# Reading a Predicted Interface: A Minibinder Against EspG

Target, the ESX secretion-associated protein EspG from Amycolatopsis: MFEAPLYLPKTVLLTAWEWERHGTPPAVLGPDHLWLAEDTKKKLDDAVLDTLTELKLATGGTLTREFRDLLRVLATGPLRFTAWLGDIESNETGNILVSASGPDAVRVIRQDEKVRIDVIDPGYGAESVVDMLPPVEPARIDPVKIPKSRLSGQPVYEDSYDLEDPTDEPDYDPLPSARELMAARRTGVHQLYAVNDGTRSTPLTVVDTAHAGRVLTYVLPGEDGELLVSFEPGSRDVLVDVLYATLHELR

Starting design, a 66-residue minibinder: MFFKWPTDYFNFFLKKVKEIIKELDKKMKSKDKKYLLSILTGDDSDDDDDFNIDDDDFDIDILDLF

Here is the predicted structure of the unmutated complex.
């Protein structure tokens, strides 16, 4: 079992993936290899094998058993988390995949051609993703769920007094607070997904703001076919809990 | 910026890629050269890839609501 991170070029990883006949690589590794002319492909394959040998991931012209097993976990793990990270100020992006199969789990981190692979605890898959987010304080908000129609349409509020019982409950409208948060200057936007046995969730959106902190927002079904949008503080515990809940709802 | 990377961890491979470009030179097809050059620059953000997008009832870009 690998005890330290593996670092390798994305092209080396994808070429080994092709040799092992795992089919379409995960989208977090970028576009598939395009078809290359025979002479280019042959020379690239030789360079890849030499590189894998230098990294001790190949011996005698074949991949080591440990590296082949790692590729298999990435290719076939039914439980997955993905993250698509965006820094708005630098325009940098980053991608994370966690793939888990029974007792084995592997995390891939990619930025352009650079790849890092870690063997991780399958019980900590969501934490392994969330802990790689940049350190941003959570927004100081209460969780709220708002019908999507109220966010996308014209205001339909009439001139009215408190229509609810003001003596028992505060008359409180969360919509202006949600609009203020989403109007704040963004410093980062990240999309998190869960996958269960080939079924991918809708995204969990993490918005980092310059002054209001980190917000978690996502769409979920309400009652009677209505769509709701949740706004929650983007704390570590909330992100982890919602990511696991998202996975479990996929069956 | 998101992640920390070791210095020079794949220079061995980059040198090999540069050699391929030199050896094949003008005989290399344009798409092959573009791909190899993207390895050297670390940029693979070509917009003309054959990437398919599936529609989903719950795949809503929340950021477009504001």
């Amino acid at each position: 079992m690998f005890e330290a991170p593996l670092y390798l070029p994305k092209t080396v990883l994808l070429t080994a993936w092709e040799w092992e006949r795992h089919g379409t690589p995960p989208a977090v590794l970028g576009p598939d290899h395009l078809w290359l002319a025979e002479d280019t492909k042959k020379k690239l394959d030789d360079a890849v094998l030499d590189t894998l040998t230098e990294l001790k991931l190949a011996t005698g012209g074949t991949l080591t058993r440990e590296f082949r097993d790692l590729l298999r976990v990435l290719a076939t793990g039914p439980l997955r988390f993905t993250a698509w990270l965006g820094d708005i100020e630098s325009n940098e992006t980053g991608n994370i995949l966690v793939s888990a199969s029974g007792p084995d789990a592997v995390r891939v981190i990619r930025q352009d051609e650079k790849v890092r692979i870690d063997v991780i605890d399958p019980g900590y898959g969501a934490e392994s993703v969330v802990d790689m987010l940049p350190p941003v304080e959570p927004a100081r908000i209460d969780p709220v769920k708002i019908p999507k129609s109220r966010l996308s349409g014209q205001p339909v509020y009439e001139d009215s007094y408190d229509l609810e019982d003001p003596t028992d409950e505060p008359d409180y409208d969360p919509l202006p607070s949600a609009r203020e948060l989403m109007a704040a200057r963004r410093t980062g936007v990240h999309q998190l997904y869960a996958v269960n046995d080939g079924t991918r969730s809708t995204p969990l959106t993490v918005v980092d703001t310059a002054h209001a902190g980190r917000v978690l927002t996502y769409v979920l079904p309400g009652e009677d076919g209505e769509l709701l949008v949740s706004f929650e503080p983007g704390s570590r515990d909330v992100l982890v809990d919602v990511l696991y809940a998202t996975l479990h709802e996929l069956r | 910026m998101f992640f920390k990377w070791p210095t020079d961890y794949f220079n061995f491979f980059l040198k090999k890629v540069k050699e391929i470009i030199k050896e094949l030179d003008k005989k290399m097809k344009s798409k092959d050269k573009k791909y190899l050059l993207s390895i050297l620059t670390g940029d693979d953000s070509d917009d003309d890839d054959d990437f398919n997008i599936d529609d989903d009832d719950f795949d809503i870009d929340i950021l477009d609501l504001f």

All structures and binding outcomes described here were computed, not measured in a laboratory.

## The first helix and its neighbors

The first variant combined K4M with I20M. The binder's K4, in the N-terminal loop, had no steady contact with the target. Its I20, on helix 1, packed against the target's K43 and L44. There is reason to expect that K4M with I20M makes binding to the target weaker, so the starting design remained the running best. M20 still packed against K43 and L44, while M4 made only slight contact with the target's Y7. These contacts do not explain the predicted loss.

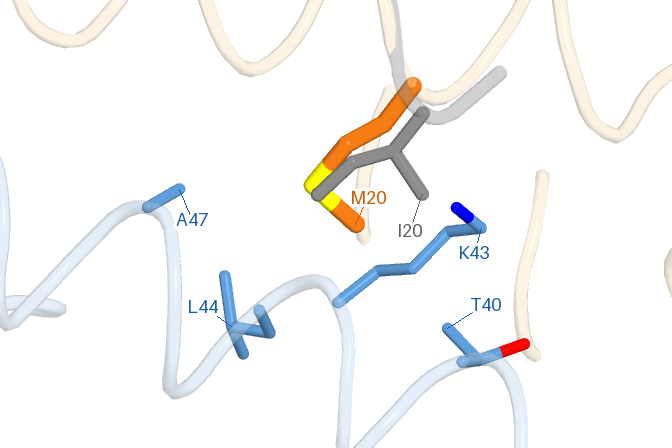
Close-up of I20M, with the old side chain in gray, the new one in orange and the target's T40, K43, L44 and A47 in blue. Dashes in these pictures mark polar contacts in a single prediction; the text follows the consensus of the predictions, so the two can differ.

The next variant paired F10Y with Y35A. F10, on helix 1, packed on the target's P9 and K114. Y35, on helix 2, hydrogen-bonded to T11 and H33 and packed on the target's L36. It is binding to the target that was assessed for the F10Y and Y35A variant; the variant was predicted to bind less strongly than the running best, which stayed in place. Y10 gained packing on L8 and a side-chain hydrogen bond to the backbone of V115. A35 kept only light contact with the target's L34, W35 and L36. The small alanine probably could not replace the tyrosine's packing, although the two swaps were not separated.

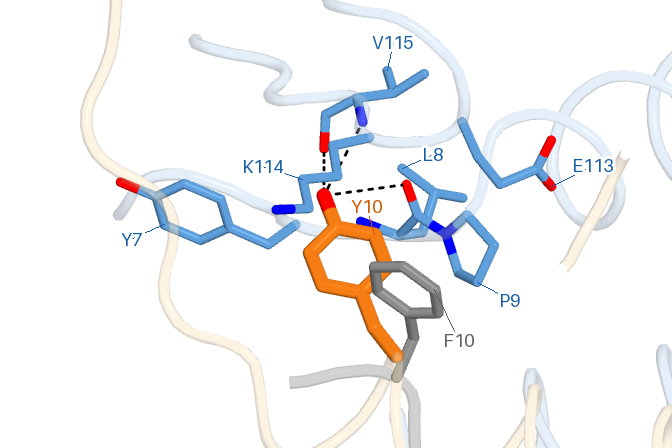
Close-up of F10Y beside the target's Y7, L8, P9, E113, K114 and V115.

Y9W and F12L came together on helix 1. Y9 packed on the target's Y7, L8 and K114, and its side chain hydrogen-bonded to the backbone of V115. F12 packed on D50, T51 and E54. Variant Y9W with F12L, scored against the target: a large predicted loss in affinity. Neither swap was kept. W9 packed on Y7, L8, P9 and L55 but lost K114 and the hydrogen bond. L12 only grazed E54. New salt bridges from the binder's K27 and K29 to the target's D39 did not make up the difference. The smaller leucine, lacking an aromatic ring, may have left too little packing at position 12.

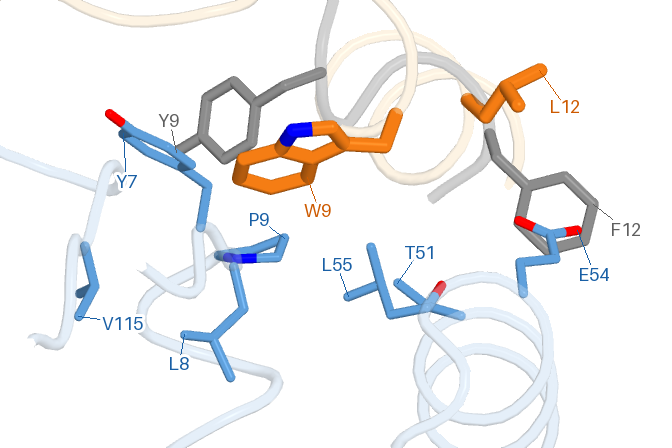
Close-up of Y9W and F12L with the target's Y7, L8, P9, T51, E54, L55 and V115.

## Helix 2 and the packing face of helix 1

Y35 was changed again, this time to glutamate, alongside D49E. In the running best, Y35 still bonded to the target's T11 and H33 and packed on L36, while D49, on helix 3, had no steady contact. There is reason to expect that Y35E with D49E makes binding to the target weaker, and neither swap was carried forward. Neither glutamate found a steady partner. A likely reason is that a charged side chain is a poor replacement for an aromatic one that packs against leucine.

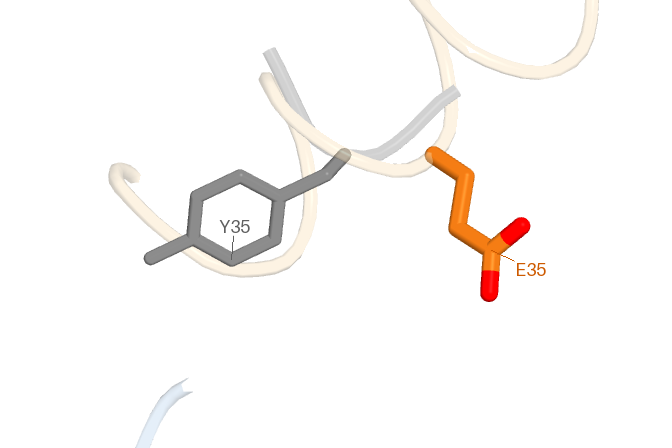
Close-up of Y35E, with the old binder laid onto the new pose and no target residue close enough to be drawn.

F13M was joined by L65F. F13 sat at the center of helix 1's contact face, packing on the target's P9, T11, V12, L44, A47, V48 and T51. L65, on helix 4, packed on K148. It is binding to the target that was assessed for the F13M and L65F variant; the variant was predicted to bind far less strongly than the running best, which was retained. The model gave no complex reliable enough to read new contacts from. Methionine has no aromatic ring, and that may matter at so broad a contact, but L65F changed as well.

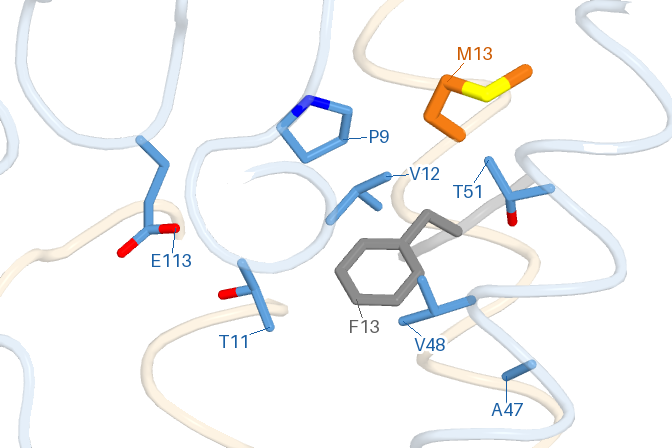
Close-up of F13M with the target's P9, T11, V12, A47, V48, T51 and E113.

I20L and K31E followed. I20 packed on the target's K43 and L44; K31, on helix 2, lightly touched the target's W35. Variant I20L with K31E, scored against the target: a predicted loss in affinity. The running best did not change. L20 held the same two neighbors, and E31 had no steady contact. Elsewhere, F13 lost L44, and the binder's D32 lost its packing on the target's L36 and its hydrogen bond to the backbone of A37. A new salt bridge joined the binder's D57 to the target's R200. The losses around D32 may have contributed, since position 20 itself looked unchanged.

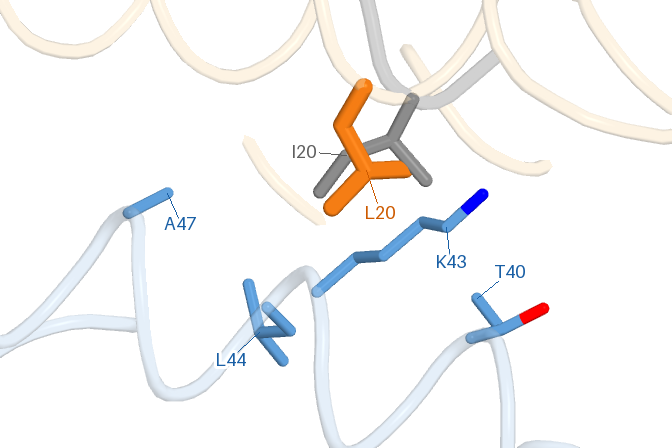
Close-up of I20L with the target's T40, K43, L44 and A47.

Three swaps were then combined: F13Y, K16E and L65Q. F13 had the broad packing already described. K16, on helix 1, packed on the target's A47 and D50 and formed a salt bridge with D50. L65 packed on K148. There is reason to expect that F13Y, K16E and L65Q together make binding to the target much weaker, and all three were dropped. Again the predicted complex was too uncertain for its contacts to be read. One plausible contributor is charge: K16E would put a negative side chain where a positive one had paired with the negative D50.

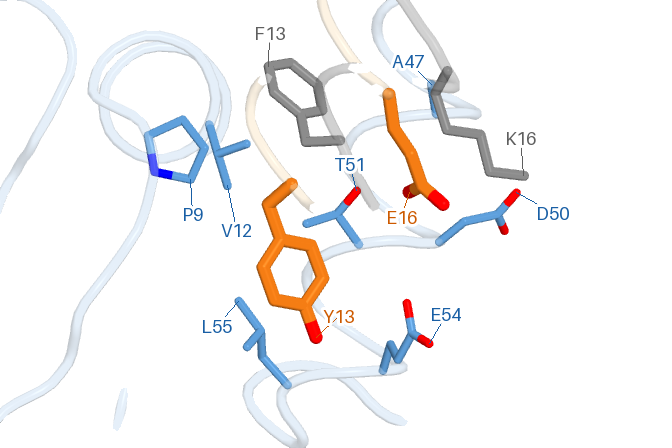
Close-up of F13Y and K16E with the target's P9, V12, A47, D50, T51, E54 and L55.

## The C-terminal helix and the N-terminal loop

D59G was paired with L63D. D59, in the loop before helix 4, had no steady contact; L63, on helix 4, packed on the target's V189. It is binding to the target that was assessed for the D59G and L63D variant; the variant was predicted to bind less strongly than the running best, which stood. D63 formed a salt bridge with R186, and G59 brushed P203 and V219. The neighboring I62 lost T217, Y218 and V219 and moved onto R186. The new salt bridge may not have repaid the loss of hydrophobic packing.

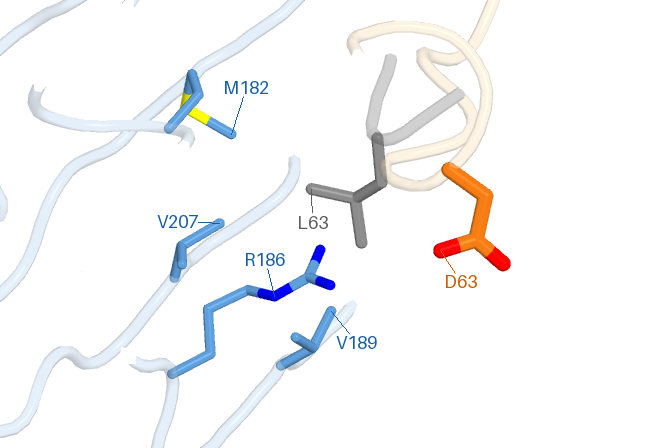
Close-up of L63D with the target's M182, R186, V189 and V207.

F2L and F66D altered the two ends of the chain. F2, in the N-terminal loop, packed on the target's L85, G86, D87, E92, T93, P134 and H190. F66, the last residue, packed on M182 and F231. Variant F2L with F66D, scored against the target: a predicted loss in affinity. Neither swap was adopted. L2 kept most of those neighbors, giving up G86 and H190, and its backbone hydrogen-bonded to E92. D66 had no steady contact, and the whole pose shifted. The charged aspartate could not supply phenylalanine's hydrophobic packing, which may be part of the reason.

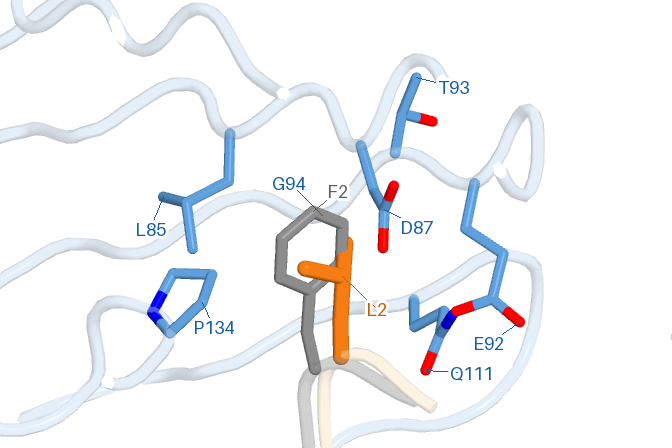
Close-up of F2L with the target's L85, D87, E92, T93, G94, Q111 and P134.

F2L returned, now with Y9P. F2 had the same wide set of contacts, and Y9 packed on the target's Y7, L8 and K114 with its side-chain hydrogen bond to the backbone of V115. There is reason to expect that F2L with Y9P makes binding to the target stronger, and this variant became the running best, carrying both swaps forward. L2 again packed on L85, D87, E92, T93 and P134, with a backbone hydrogen bond to E92. P9 touched only Y7, but F10 now reached Y7 as well, F3 gained Q111 and the binder's F51 gained W84. M1 lost its backbone bond to E92, and Y35 its bond to T11. With contacts both won and lost, the source of the predicted gain stays unclear.

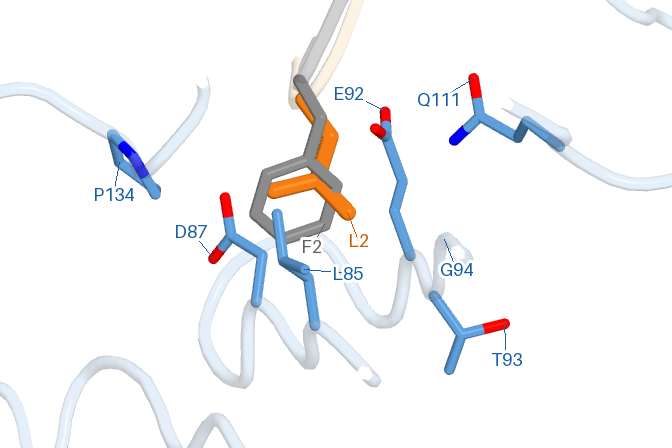
Close-up of F2L, here paired with Y9P, beside the target's L85, D87, E92, T93, G94, Q111 and P134.

## Helix 2 and the C-terminal end

Y35W and D59W put two tryptophans into the new running best. Y35 now packed only on the target's L36, and D59 had no steady contact. It is binding to the target that was assessed for the Y35W and D59W variant; the variant was predicted to bind less strongly than the running best, which was left as it was. W35 packed on the target's H33, L36 and L44, and W59 lightly touched R186 and V207. Contacts grew at both positions, so they do not explain the result.

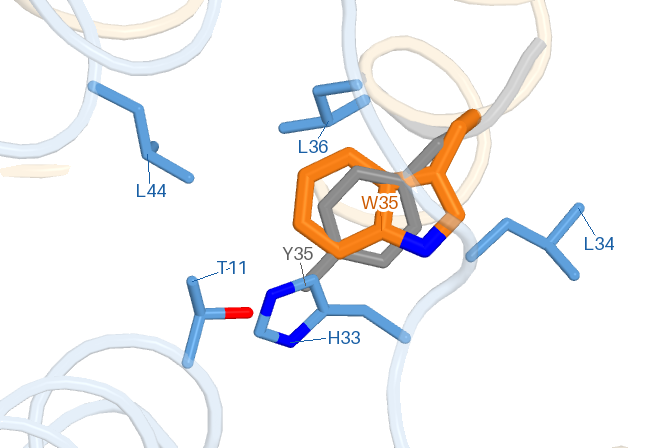
Close-up of Y35W with the target's T11, H33, L34, L36 and L44.

D61S and I62D were neighbors on helix 4. D61 had no steady contact, while I62 packed on the target's T217, Y218 and V219. Variant D61S with I62D, scored against the target: a predicted loss in affinity. Both swaps were set aside. Neither S61 nor D62 made steady contact, and packing also disappeared between L24 and T40, F51 and W84, and F66 and F231. Replacing a hydrophobic side chain with a charged one may have weakened this end of the interface.

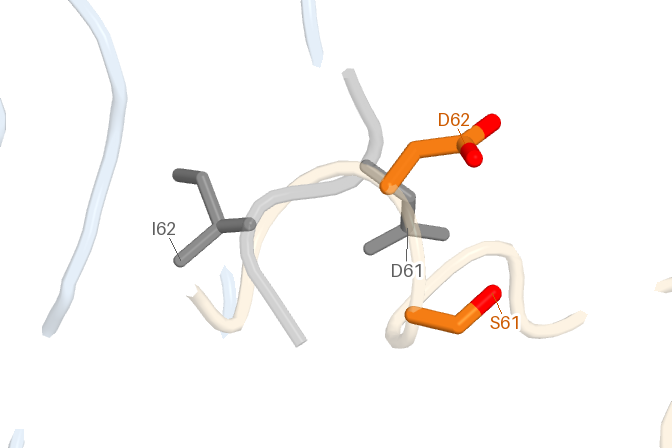
Close-up of I62D and D61S, with the old binder laid onto the new pose and no target residue close enough to be drawn.

W5F was combined with F66D. W5, in the N-terminal loop, packed on the target's Y7, I109, Q111, K114, V115 and R116 and hydrogen-bonded to Q111. F66 packed on L151, R179, M182 and F231. There is reason to expect that W5F with F66D makes binding to the target neither stronger nor weaker, and the running best was kept without them. F5 held every packing neighbor except I109 but lost the hydrogen bond. F3 gained G94, R110 and a backbone hydrogen bond to Q111. D66 had no steady contact. Phenylalanine preserved the aromatic packing at position 5, which may have helped offset losses elsewhere.

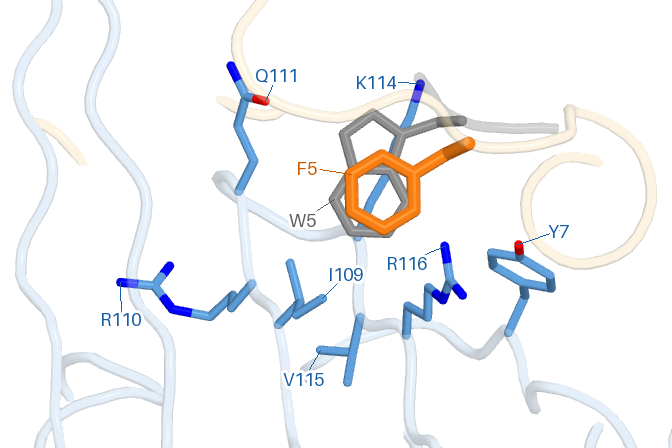
Close-up of W5F with the target's Y7, I109, R110, Q111, K114, V115 and R116.

## From the N-terminal loop to the outer loops

F3Y, F10Y and I20D changed three packing positions at once. F3 packed on the target's L85, I109, Q111 and M132; F10 on Y7, L8, P9 and K114; I20 on K43 and L44. It is binding to the target that was assessed for the F3Y, F10Y and I20D variant; the variant was predicted to bind far less strongly than the running best, which survived intact. No trustworthy arrangement emerged, so the new contacts are unknown. All three swaps added polarity where hydrophobic side chains had packed, a possible cause that cannot be divided among them.

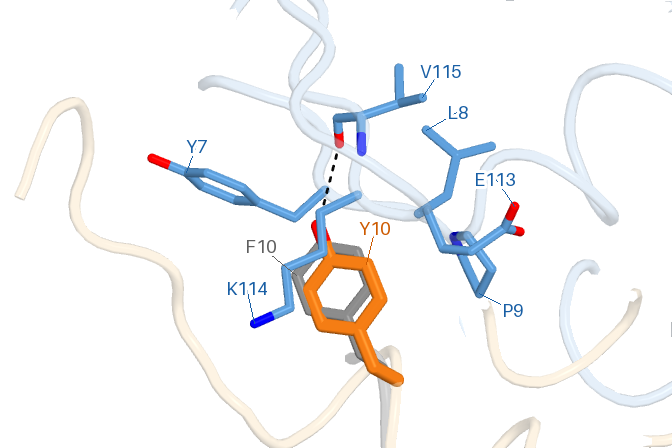
Close-up of F10Y with the target's Y7, L8, P9, E113, K114 and V115.

D49K, D50E and I62D were introduced together. D49 lightly touched the target's G30, P31 and R110, D50 lightly touched W84, and I62 packed on T217, Y218 and V219. Variant D49K, D50E and I62D, scored against the target: no predicted change in affinity. The running best therefore kept its original residues. None of the three new side chains made steady contact. The pose shifted, I60 gained M182 and F66 lost F231. I62D had been part of a weaker variant earlier, so its own effect remains unsettled, and the contacts do not show what balanced its lost packing.

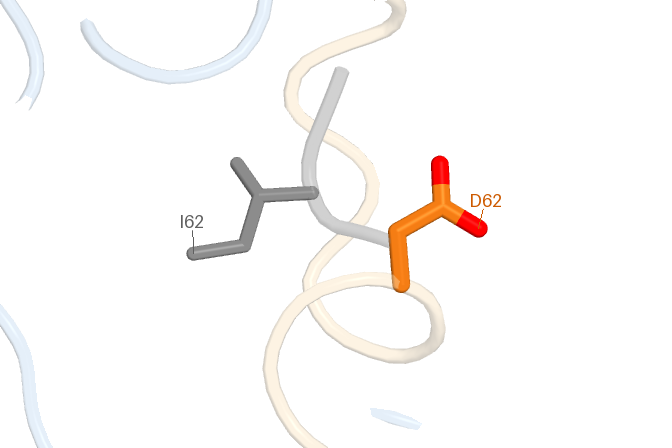
Close-up of I62D, with the old binder laid onto the new pose and no target residue close enough to be drawn.

K29S and N52K both fell in loops. K29 lightly touched the target's W35 and A37, and N52 had no steady contact. There is reason to expect that K29S with N52K makes binding to the target neither stronger nor weaker, and neither swap was taken up. S29 and K52 both lacked steady contacts. That fits two positions that had contributed little to begin with.

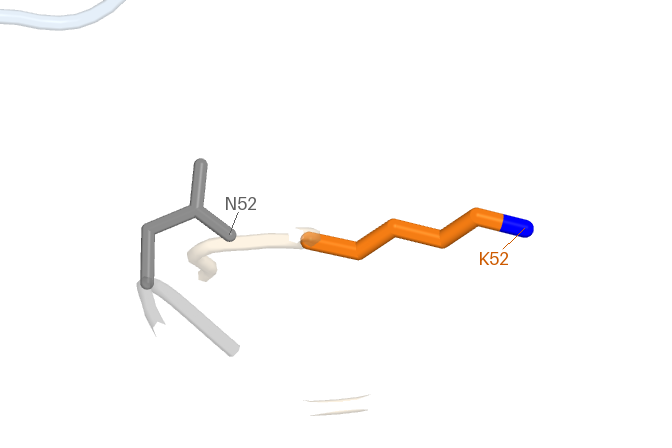
Close-up of N52K, with the old binder laid onto the new pose and no target residue close enough to be drawn.

M1S, W5F and D43L formed the next variant. M1 lightly touched the target's D87 and E92. W5 had its broad packing and its hydrogen bond to Q111. D43, in the loop after helix 2, lay near the target's D112, which is also negative. It is binding to the target that was assessed for the M1S, W5F and D43L variant; the variant was predicted to bind more strongly than the running best and replaced it, with all three swaps carried forward. F5 kept Y7, Q111, K114, V115 and R116. F3 gained G94 and R110, and L2 gained a backbone hydrogen bond to Q111 while losing L85 and P134. S1 and L43 made only slight contacts. Removing a negative charge near D112 may have helped, but no variant isolated D43L.

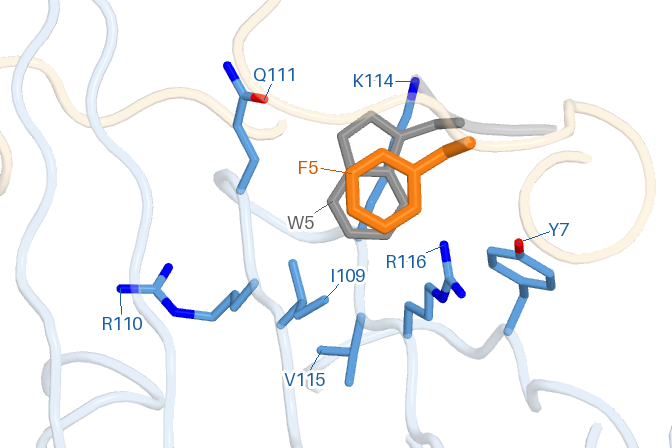
Close-up of W5F, here with M1S and D43L, beside the target's Y7, I109, R110, Q111, K114, V115 and R116.

K4E was paired with I20V. K4 lightly touched the target's Y7, and I20 packed on K43 and L44. Variant K4E with I20V, scored against the target: a predicted loss in affinity. The running best was unchanged. E4 still brushed Y7, but V20 kept only K43. F12 lost D50, F13 lost L44, and E23 lost its salt bridge with K43. Valine is shorter than isoleucine, which may explain the lost contact with L44.

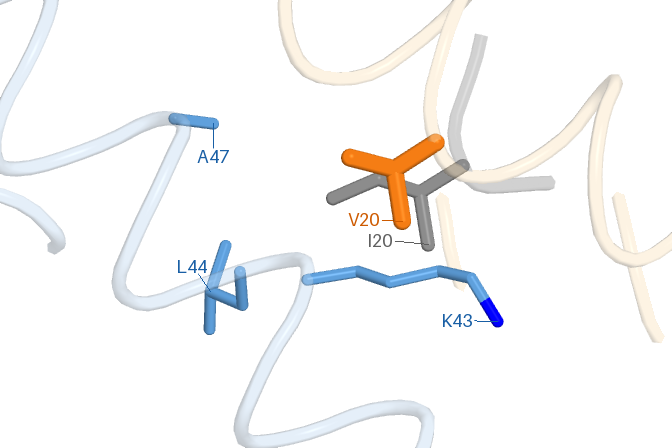
Close-up of I20V with the target's K43, L44 and A47.

The overall best design was therefore the one carrying M1S, F2L, W5F, Y9P and D43L: SLFKFPTDPFNFFLKKVKEIIKELDKKMKSKDKKYLLSILTGLDSDDDDDFNIDDDDFDIDILDLF

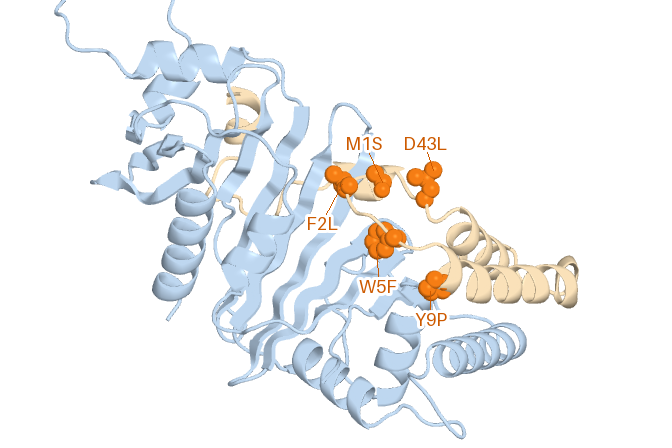
The whole final complex, with the target in pale blue, the binder in pale orange and the side chains that differ from the start shown as orange spheres.

## What this target wants from a binder

The predictions favor a hydrophobic face on helix 1. F13 is its broadest contact, and both variants that changed it fared far worse, though always with other swaps. F10 and F12 also suit aromatic packing, with the same caution. At position 20, isoleucine remains the safest choice: methionine, leucine, valine and aspartate all appeared in weaker variants, none of them alone.

Charge matters around that face. K16 pairs with the target's D50, and E23 with K43, so a binder should keep a positive side chain near the first and a negative one near the second. The predictions also give reason to avoid negative charge near D112, although D43L was never tried by itself.

In the N-terminal loop, F3 and F5 fill hydrophobic and aromatic roles, and leucine is acceptable at position 2. Phenylalanine at position 5 appeared in one neutral and one stronger variant, so tryptophan's hydrogen bond to Q111 does not seem essential. Proline at position 9 belongs to the best design, but its separate contribution is unknown.

On helix 2, D32 hydrogen-bonds to T40 and the backbone of A37, a polar pairing worth keeping. Tyrosine is the cautious choice at position 35, since alanine, glutamate and tryptophan all came in weaker variants. Toward the C-terminus, I62, L63 and F66 offer hydrophobic packing. Aspartate there is best avoided, but with less certainty: at positions 62 and 66 it appeared in both weaker and neutral variants. Changes at positions with little contact, such as 29 and 52, are expected to matter least.